# Reshaping a minibinder for a DUF1905 protein

The target is a bacterial DUF1905 domain-containing protein, possibly a single domain of it, and the binder is a helical miniprotein of 86 residues. None of these binders has been made or tested; structures and binding outcomes alike are predictions.

Target sequence: MVFTFTAPLWLWNGKGAWHFVTLPQDESSIIRMAVPRRGWGSVRVKARVGEAVWSTSIFPDSKAGAYLLPVKAEIRNAEGLAVGEPVTVTLSLDL

Starting design: SLEEAEKELEEDGEDMIDFYKELLEAAKEEGDPKKAMKPFLEPMSFMARNHFEEKAKETKSEKVKALIEKQRDKTLKRFAEILAAQ

Co-folded model of the target and the binder:
């Protein structure tokens, strides 16, 4: 299962080190319906931004009804990502 | 049963803890994981509290609510311990 979407990069709490992309509602709903929930509801994914590829987990923000993708500093630096600018992400889910 | 509910709550907590450790391992590649992870303790704790609050709304059993609170507190303590051990 593969998704491609574009969403802004943002900082948790407006500051600090951790950056996220919020998956759009449609993609989040498809994942929630397709993936059996275990525990809290994190989902292992392979993510790609530009040429950078890495394995990570997305996790639910229940108030937003969406998944959040953490984007670590290695990826942000390699692809020149800036807070507030759109990021095009390809996610692969291994169901 | 209460035993099944306790097991499910433990799995919820372990999933959150495993995710937090995953982020910690990624932060180690950048040098000082404690400095990188300290600002994330508050958002992880908030998300854990929110999860267990929603679980508590799904039951009328006071015994299950007590188990939820116990697991919440255990999970929050584990986040702080993991950060402190860095």
């Amino acid at each position: 299962m593969v998704f491609t979407f574009t969403a802004p990069l943002w900082l948790w709490n407006g500051k600090g080190a951790w950056h996220f992309v919020t998956l759009p509602q449609d993609e989040s709903s498809i994942i929630r319906m397709a993936v059996p929930r275990r525990g809290w509801g994190s989902v292992r994914v392979k993510a790609r931004v530009g040429e950078a590829v890495w394995s990570t987990s997305i996790f639910p923000d229940s108030k937003a009804g969406a998944y959040l993708l953490p984007v670590k500093a290695e990826i942000r630096n390699a692809e020149g990502l800036a807070v507030g600018e759109p990021v095009t992400v390809t996610l692969s889910l291994d169901l | 049963s209460l035993e099944e509910a306790e097991k499910e709550l433990e799995e919820d907590g372990e999933d959150m803890i495993d995710f937090y450790k995953e982020l910690l391992e990624a932060a180690k590649e950048e040098g000082d994981p404690k400095k990188a992870m300290k600002p994330f303790l508050e958002p992880m704790s908030f998300m854990a509290r929110n999860h267990f609050e929603e679980k508590a709304k799904e039951t009328k059993s006071e015994k299950v609510k007590a188990l939820i609170e116990k697991q919440r507190d255990k999970t929050l303590k584990r986040f702080a311990e993991i950060l402190a051990a860095q």

The binder sits on the target through two helices. On helix 1, D15, M16 and F19 gather around the target's loop residue W40, while E22 pairs with the target's R44. On helix 2, F40, P43 and M47 lie against the target's aromatic residues W12, W18, F20 and F59. Each round makes one replacement in the working design, the best version so far.

## Round 1: D to G at position 15

The complex with G15 is likely looser than the starting one, so D15 stays. The aspartate hydrogen-bonds to the target's backbone at W40, G41 and S42, and to the S42 side chain. Glycine has no side chain to do this, although the variant cannot be placed reliably on the target, leaving its contacts uncertain.

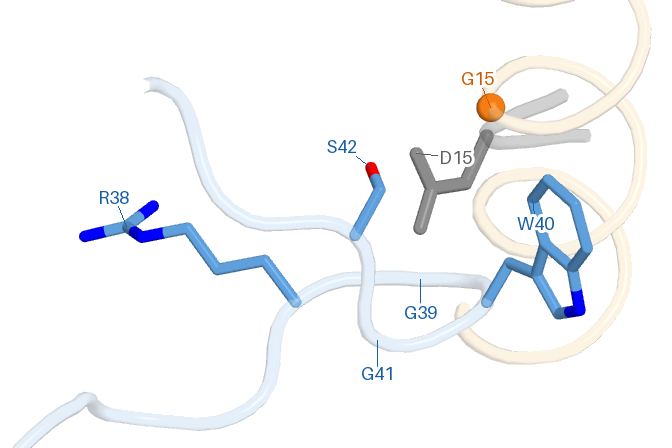
D to G at position 15 beside target residues R38 to S42, with the old side chain gray, the new one orange and the target's residues blue. These views use one predicted model apiece and draw its polar contacts as dashes; the discussion ignores those that don't recur across predictions.

## Round 2: A to H at position 36

Introduced into the working design, H36 produces no net change in predicted binding, and A36 remains. This helix 2 alanine makes a backbone hydrogen bond with the target's W18. Histidine only grazes that residue, so its ring appears to add little.

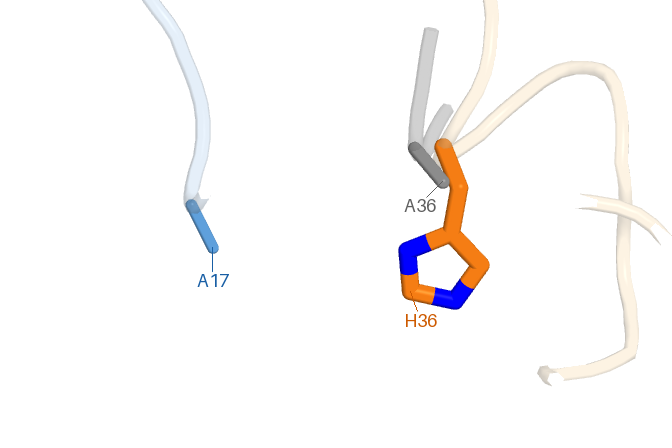
A to H at position 36, near the target's A17.

## Round 3: P to E at position 39

Relative to the working design, E39 strengthens the modelled association and is carried forward. Proline rests against the target's G16, whereas glutamate hydrogen-bonds to the backbone of neighboring A17. Removing a proline may also let helix 2 settle differently. Binder E30 gains a salt bridge to the target's R76, and binder M47 meets the target's W18 as A36 and M37 let go of it, so the benefit may extend beyond the new bond.

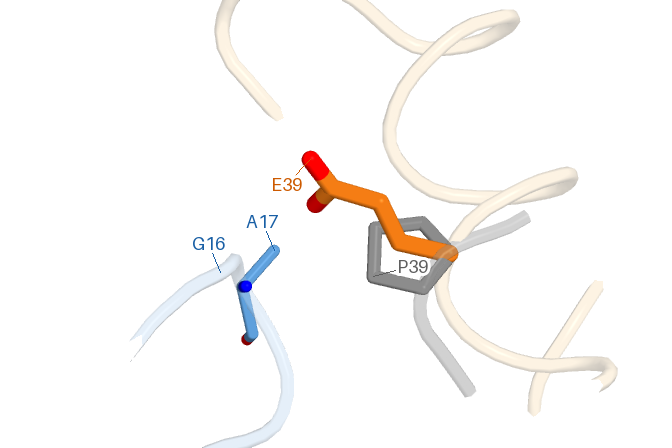
P to E at position 39, with the target's G16 and A17.

## Round 4: N to D at position 50

With D50, the complex is likely looser, and the replacement is dropped. Asparagine at this helix 2 site has no consistent partner, while aspartate hydrogen-bonds to the target's S62. The contacts do not explain the loss, though a negative charge near the target's D61 could be a cost.

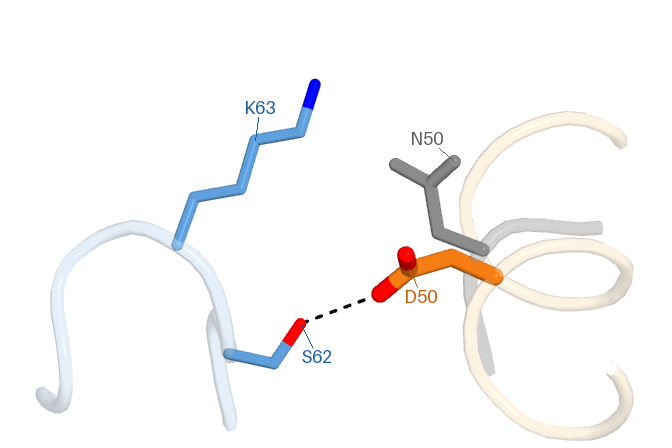
N to D at position 50, with the target's S62 and K63.

## Round 5: P to F at position 43

Introducing F43 produces a large gain in predicted binding, and it joins the working design. Proline touches the target's W12 and W18; phenylalanine keeps W12 and reaches F20 and F59 on the target's strands. A large nonpolar side chain probably covers this aromatic patch better, shielding it from water. Helix 2 also sheds another proline, which may help.

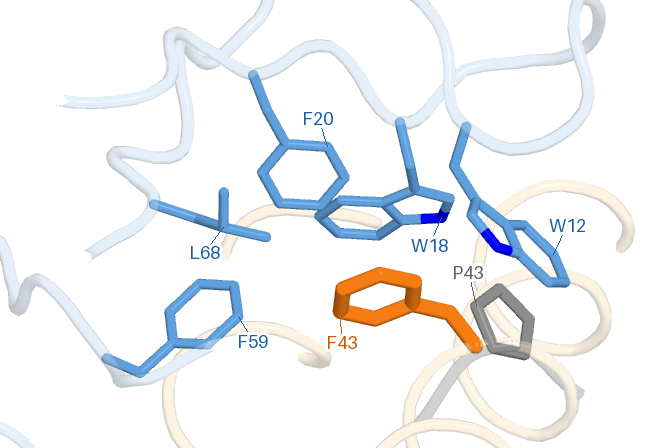
P to F at position 43, among the target's W12, W18, F20, F59 and L68.

## Round 6: E to N at position 54

Compared with the working design, N54 weakens the predicted association, so E54 stays. The helix 2 glutamate skims the target's S62 and K63, and asparagine skims only S62. Losing a negative charge near that lysine may matter. Elsewhere, binder D12 loses its hydrogen bond to the target's W40 backbone, and binder M47 leaves the target's D61.

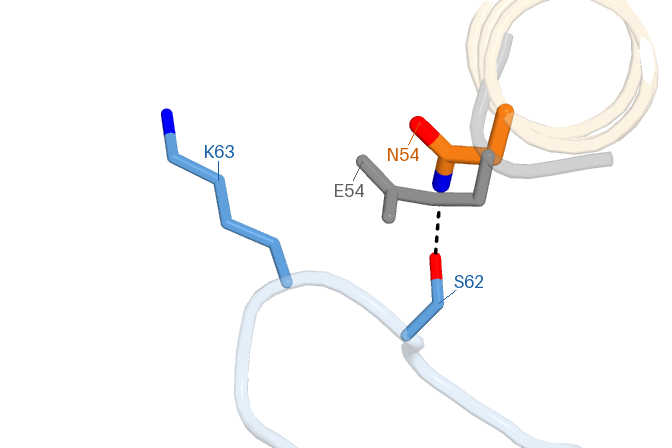
E to N at position 54, near the target's S62 and K63.

## Round 7: F to Y at position 43

The binder bearing Y43 likely forms a looser complex, and F43 is retained. Both rings lie against the target's W12, F20 and F59, although binder M44 now loses touch with the target's W40. Tyrosine's hydroxyl may be costly to bury in a nonpolar patch where it gains no hydrogen bond.

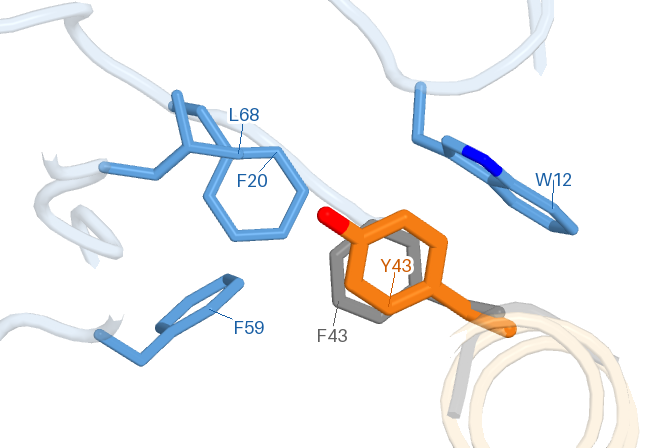
F to Y at position 43, with the target's W12, F20, F59 and L68.

## Round 8: A to Y at position 26

Placed in the working design, Y26 brings a gain in computed binding and is kept. Alanine makes no lasting contact from this part of helix 1. Tyrosine reaches the target's W18, P70 and K72 and hydrogen-bonds to T56. This site seems to suit the whole side chain, offering both a surface for the ring and a polar partner.

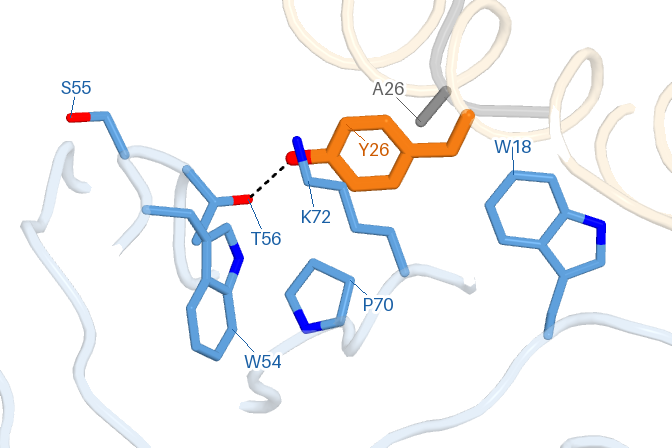
A to Y at position 26, with target residues including W18, T56, P70 and K72.

## Round 9: E to K at position 22

Relative to the working design, K22 leaves the predicted association about the same, and E22 remains. A salt bridge to the target's R44 gives way to two neighboring positive charges. That looks unfavorable, and the contacts do not explain why it is tolerated.

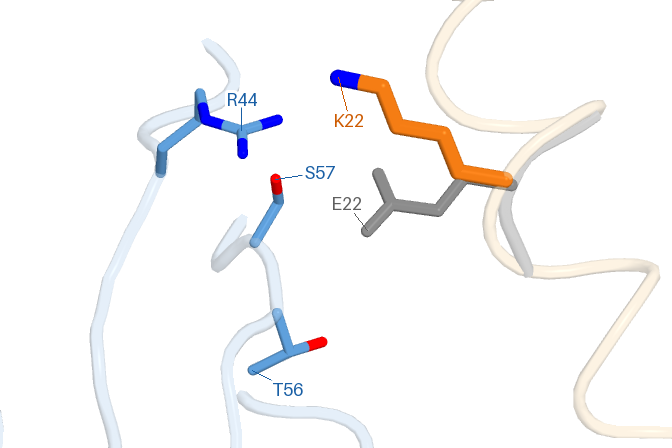
E to K at position 22, with the target's R44, T56 and S57.

## Round 10: D to G at position 15

With E39, F43 and Y26 now in place, the G15 complex is again likely looser, so D15 stays. Glycine only brushes the target's W40, and the aspartate's hydrogen bonds to that loop disappear. Binder D12 also loses its bond to the W40 backbone, suggesting that D15 helps position its neighbors.

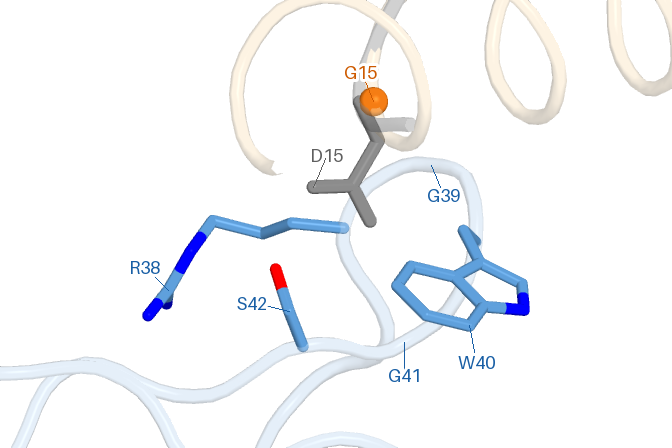
D to G at position 15, beside the target's R38, G39, W40, G41 and S42.

## Round 11: D to A at position 15

Introducing A15 produces a loss in predicted binding, and it is set aside. Alanine makes only glancing contact with the target's W40 and none of the aspartate's hydrogen bonds. Since alanine favors helices, the losses at this position probably reflect the missing carboxylate more than glycine's flexibility.

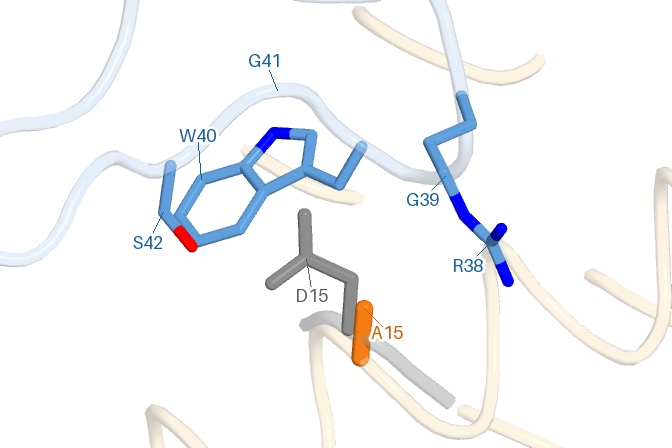
D to A at position 15, beside target residues R38 to S42.

## Round 12: E to N at position 11

Against the working design, N11 does not appreciably alter the modelled association, so E11 stays. Both side chains make only faint contact with the target's G39 and W40. This helix 1 position appears to lie at the fringe of the interface.

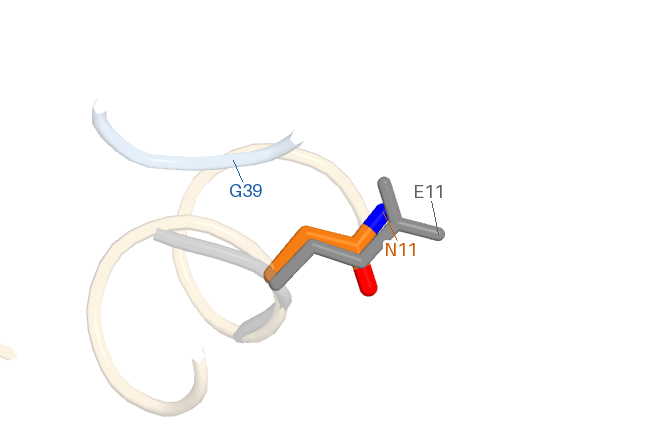
E to N at position 11, near the target's G39.

## Round 13: E to I at position 30

The complex with I30 is likely far looser, and E30 is retained. From the loop between the helices, either residue touches the target's A17, but only glutamate forms a salt bridge with the target's R76. Binder Y26 also loses contact with the target's P70. The charge pair may therefore steady this whole end of the interface.

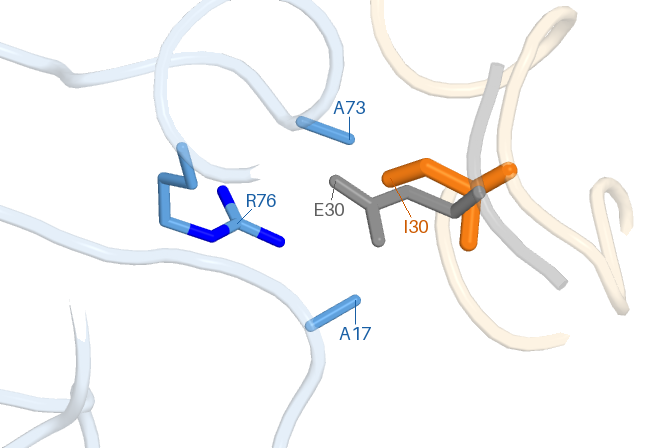
E to I at position 30, with the target's A17, A73 and R76.

## Round 14: F to V at position 19

Introduced into the working design, V19 improves predicted binding and is carried forward. Valine keeps the ring's contacts with the target's W40 and F59 but gives up S57. Meanwhile, binder L23 reaches the target's F59, and binder F43 reaches its L68. The smaller side chain may let the surrounding nonpolar surfaces fit more closely.

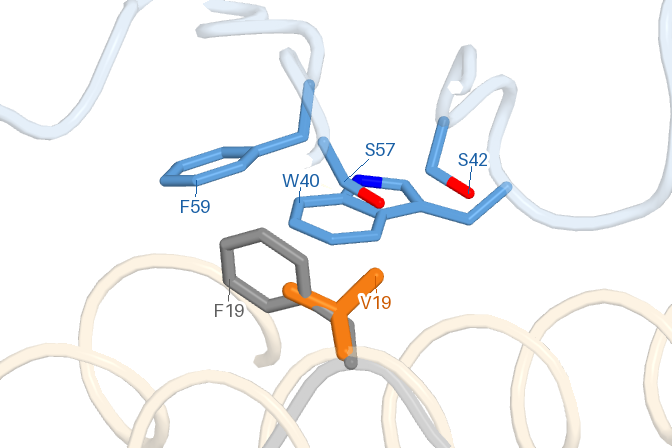
F to V at position 19, with the target's W40, S42, S57 and F59.

## Round 15: F to I at position 40

Compared with the working design, I40 leaves the computed association essentially unchanged, so the binder keeps F40. Both residues rest on the target's W18, suggesting that either nonpolar shape will serve. New hydrogen bonds from binder E22 to the target's T56 and S57 backbone bring no evident benefit.

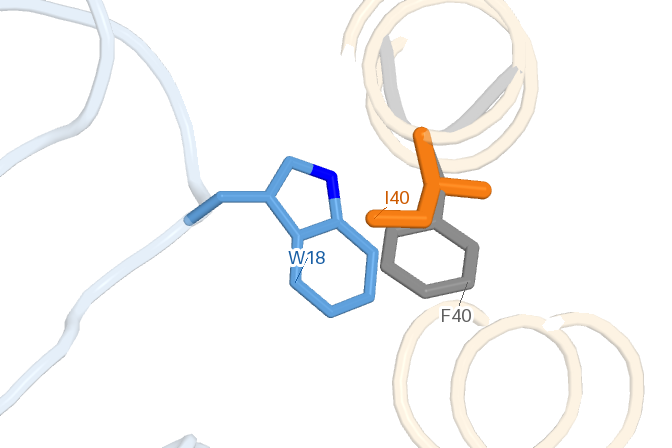
F to I at position 40, beside the target's W18.

## Round 16: N to K at position 50

The complex with K50 is likely no different in strength, and N50 remains. Asparagine by now touches the target's K63; lysine keeps that contact and adds a salt bridge to the target's D61. However, binder E53 and E54 lose their salt bridges to K63, so the changes may cancel.

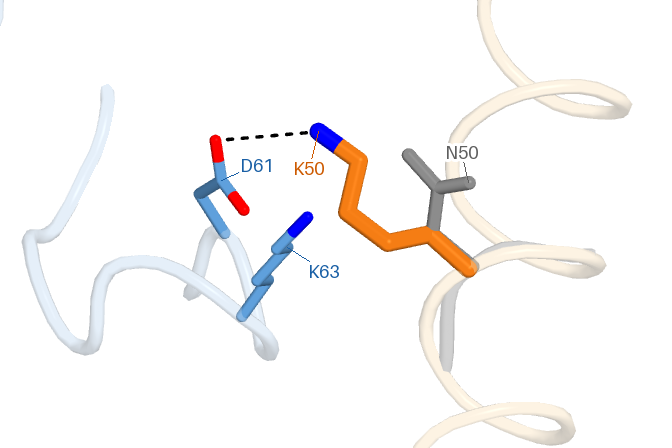
N to K at position 50, with the target's D61 and K63.

## Round 17: L to H at position 23

Introducing H23 reduces predicted binding, so L23 stays. Leucine lies against the target's F59 and P70. Histidine keeps F59 but leaves P70, hydrogen-bonding instead to the target's T56 and S57 backbone. Binder E22 loses its own bond to S57, and binder M47 slips off F59. The new polar bonds apparently fail to repay the disturbed packing.

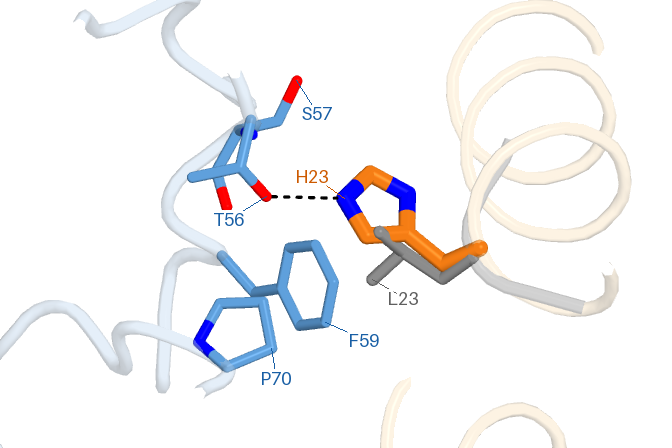
L to H at position 23, with the target's T56, S57, F59 and P70.

## Round 18: F to I at position 43

Relative to the working design, I43 makes little difference to the predicted association, and F43 is kept. Isoleucine holds on to the target's W12 and F20 while trading F59 and L68 for W18. Binder F46 and M47 move onto the target's W12, which may compensate. An aromatic ring does not seem essential here.

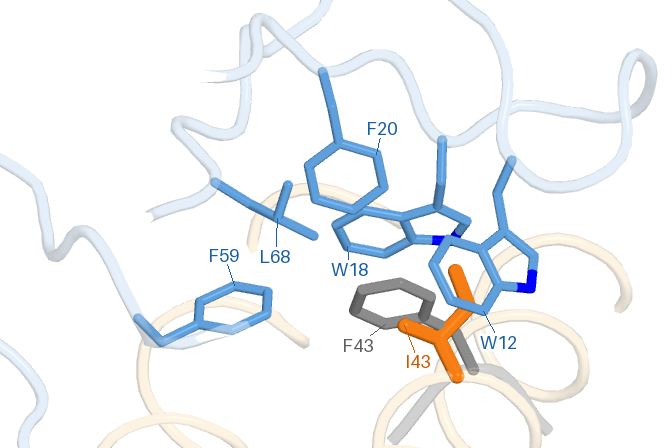
F to I at position 43, among the target's W12, W18, F20, F59 and L68.

## Round 19: N to Q at position 50

The binder bearing Q50 likely binds about as tightly as the working design, so N50 stays. Glutamine preserves the contact with the target's K63 and adds a hydrogen bond to its backbone. As with lysine, binder E53 and E54 lose their salt bridges to K63, possibly offsetting the addition.

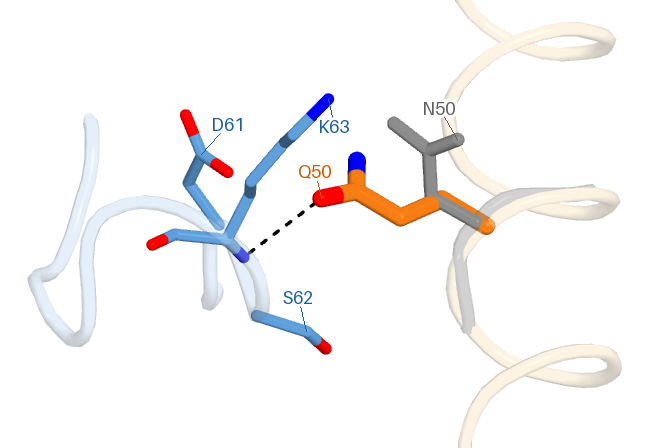
N to Q at position 50, with the target's D61, S62 and K63.

## The final design

The best design carries four replacements: F to V at position 19, A to Y at position 26, P to E at position 39 and P to F at position 43. It is predicted to bind far better than the start, and its interface is modelled with confidence.

Final sequence: SLEEAEKELEEDGEDMIDVYKELLEYAKEEGDPKKAMKEFLEFMSFMARNHFEEKAKETKSEKVKALIEKQRDKTLKRFAEILAAQ

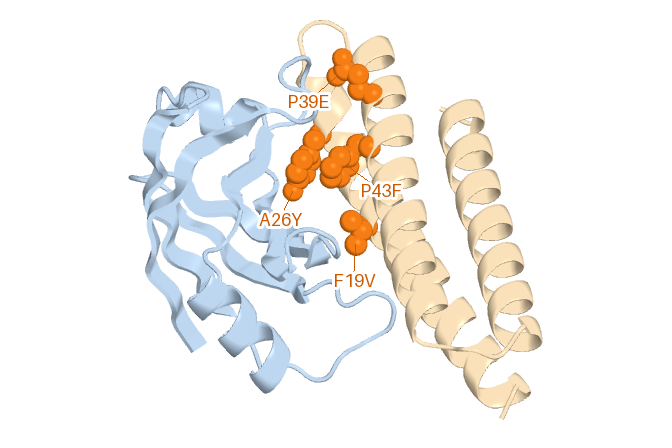
The final complex, with the target pale blue, the binder pale orange and the side chains that differ from the start as orange spheres.

## What this target wants from a binder

The predictions favor a nonpolar center flanked by acidic anchors. Binder D15 holds the target's loop from W40 to S42, and binder E30 pairs with its R76. Glutamate is also preferred over proline at binder position 39, by the target's A17 backbone, and over asparagine at 54, near its K63.

In the center, the models favor phenylalanine or isoleucine at binder position 43, against the target's W12 and F20, and accept either at 40, against its W18. They prefer compact valine at 19 and leucine at 23, both on the target's F59, along with tyrosine at 26 to combine packing with a hydrogen bond to the target's T56.

The predictions argue against removing either anchor, and against proline or tyrosine at binder position 43, histidine at 23 or aspartate at 50. An added hydrogen bond or salt bridge does not ensure a predicted gain, so each is best weighed against the contacts it displaces.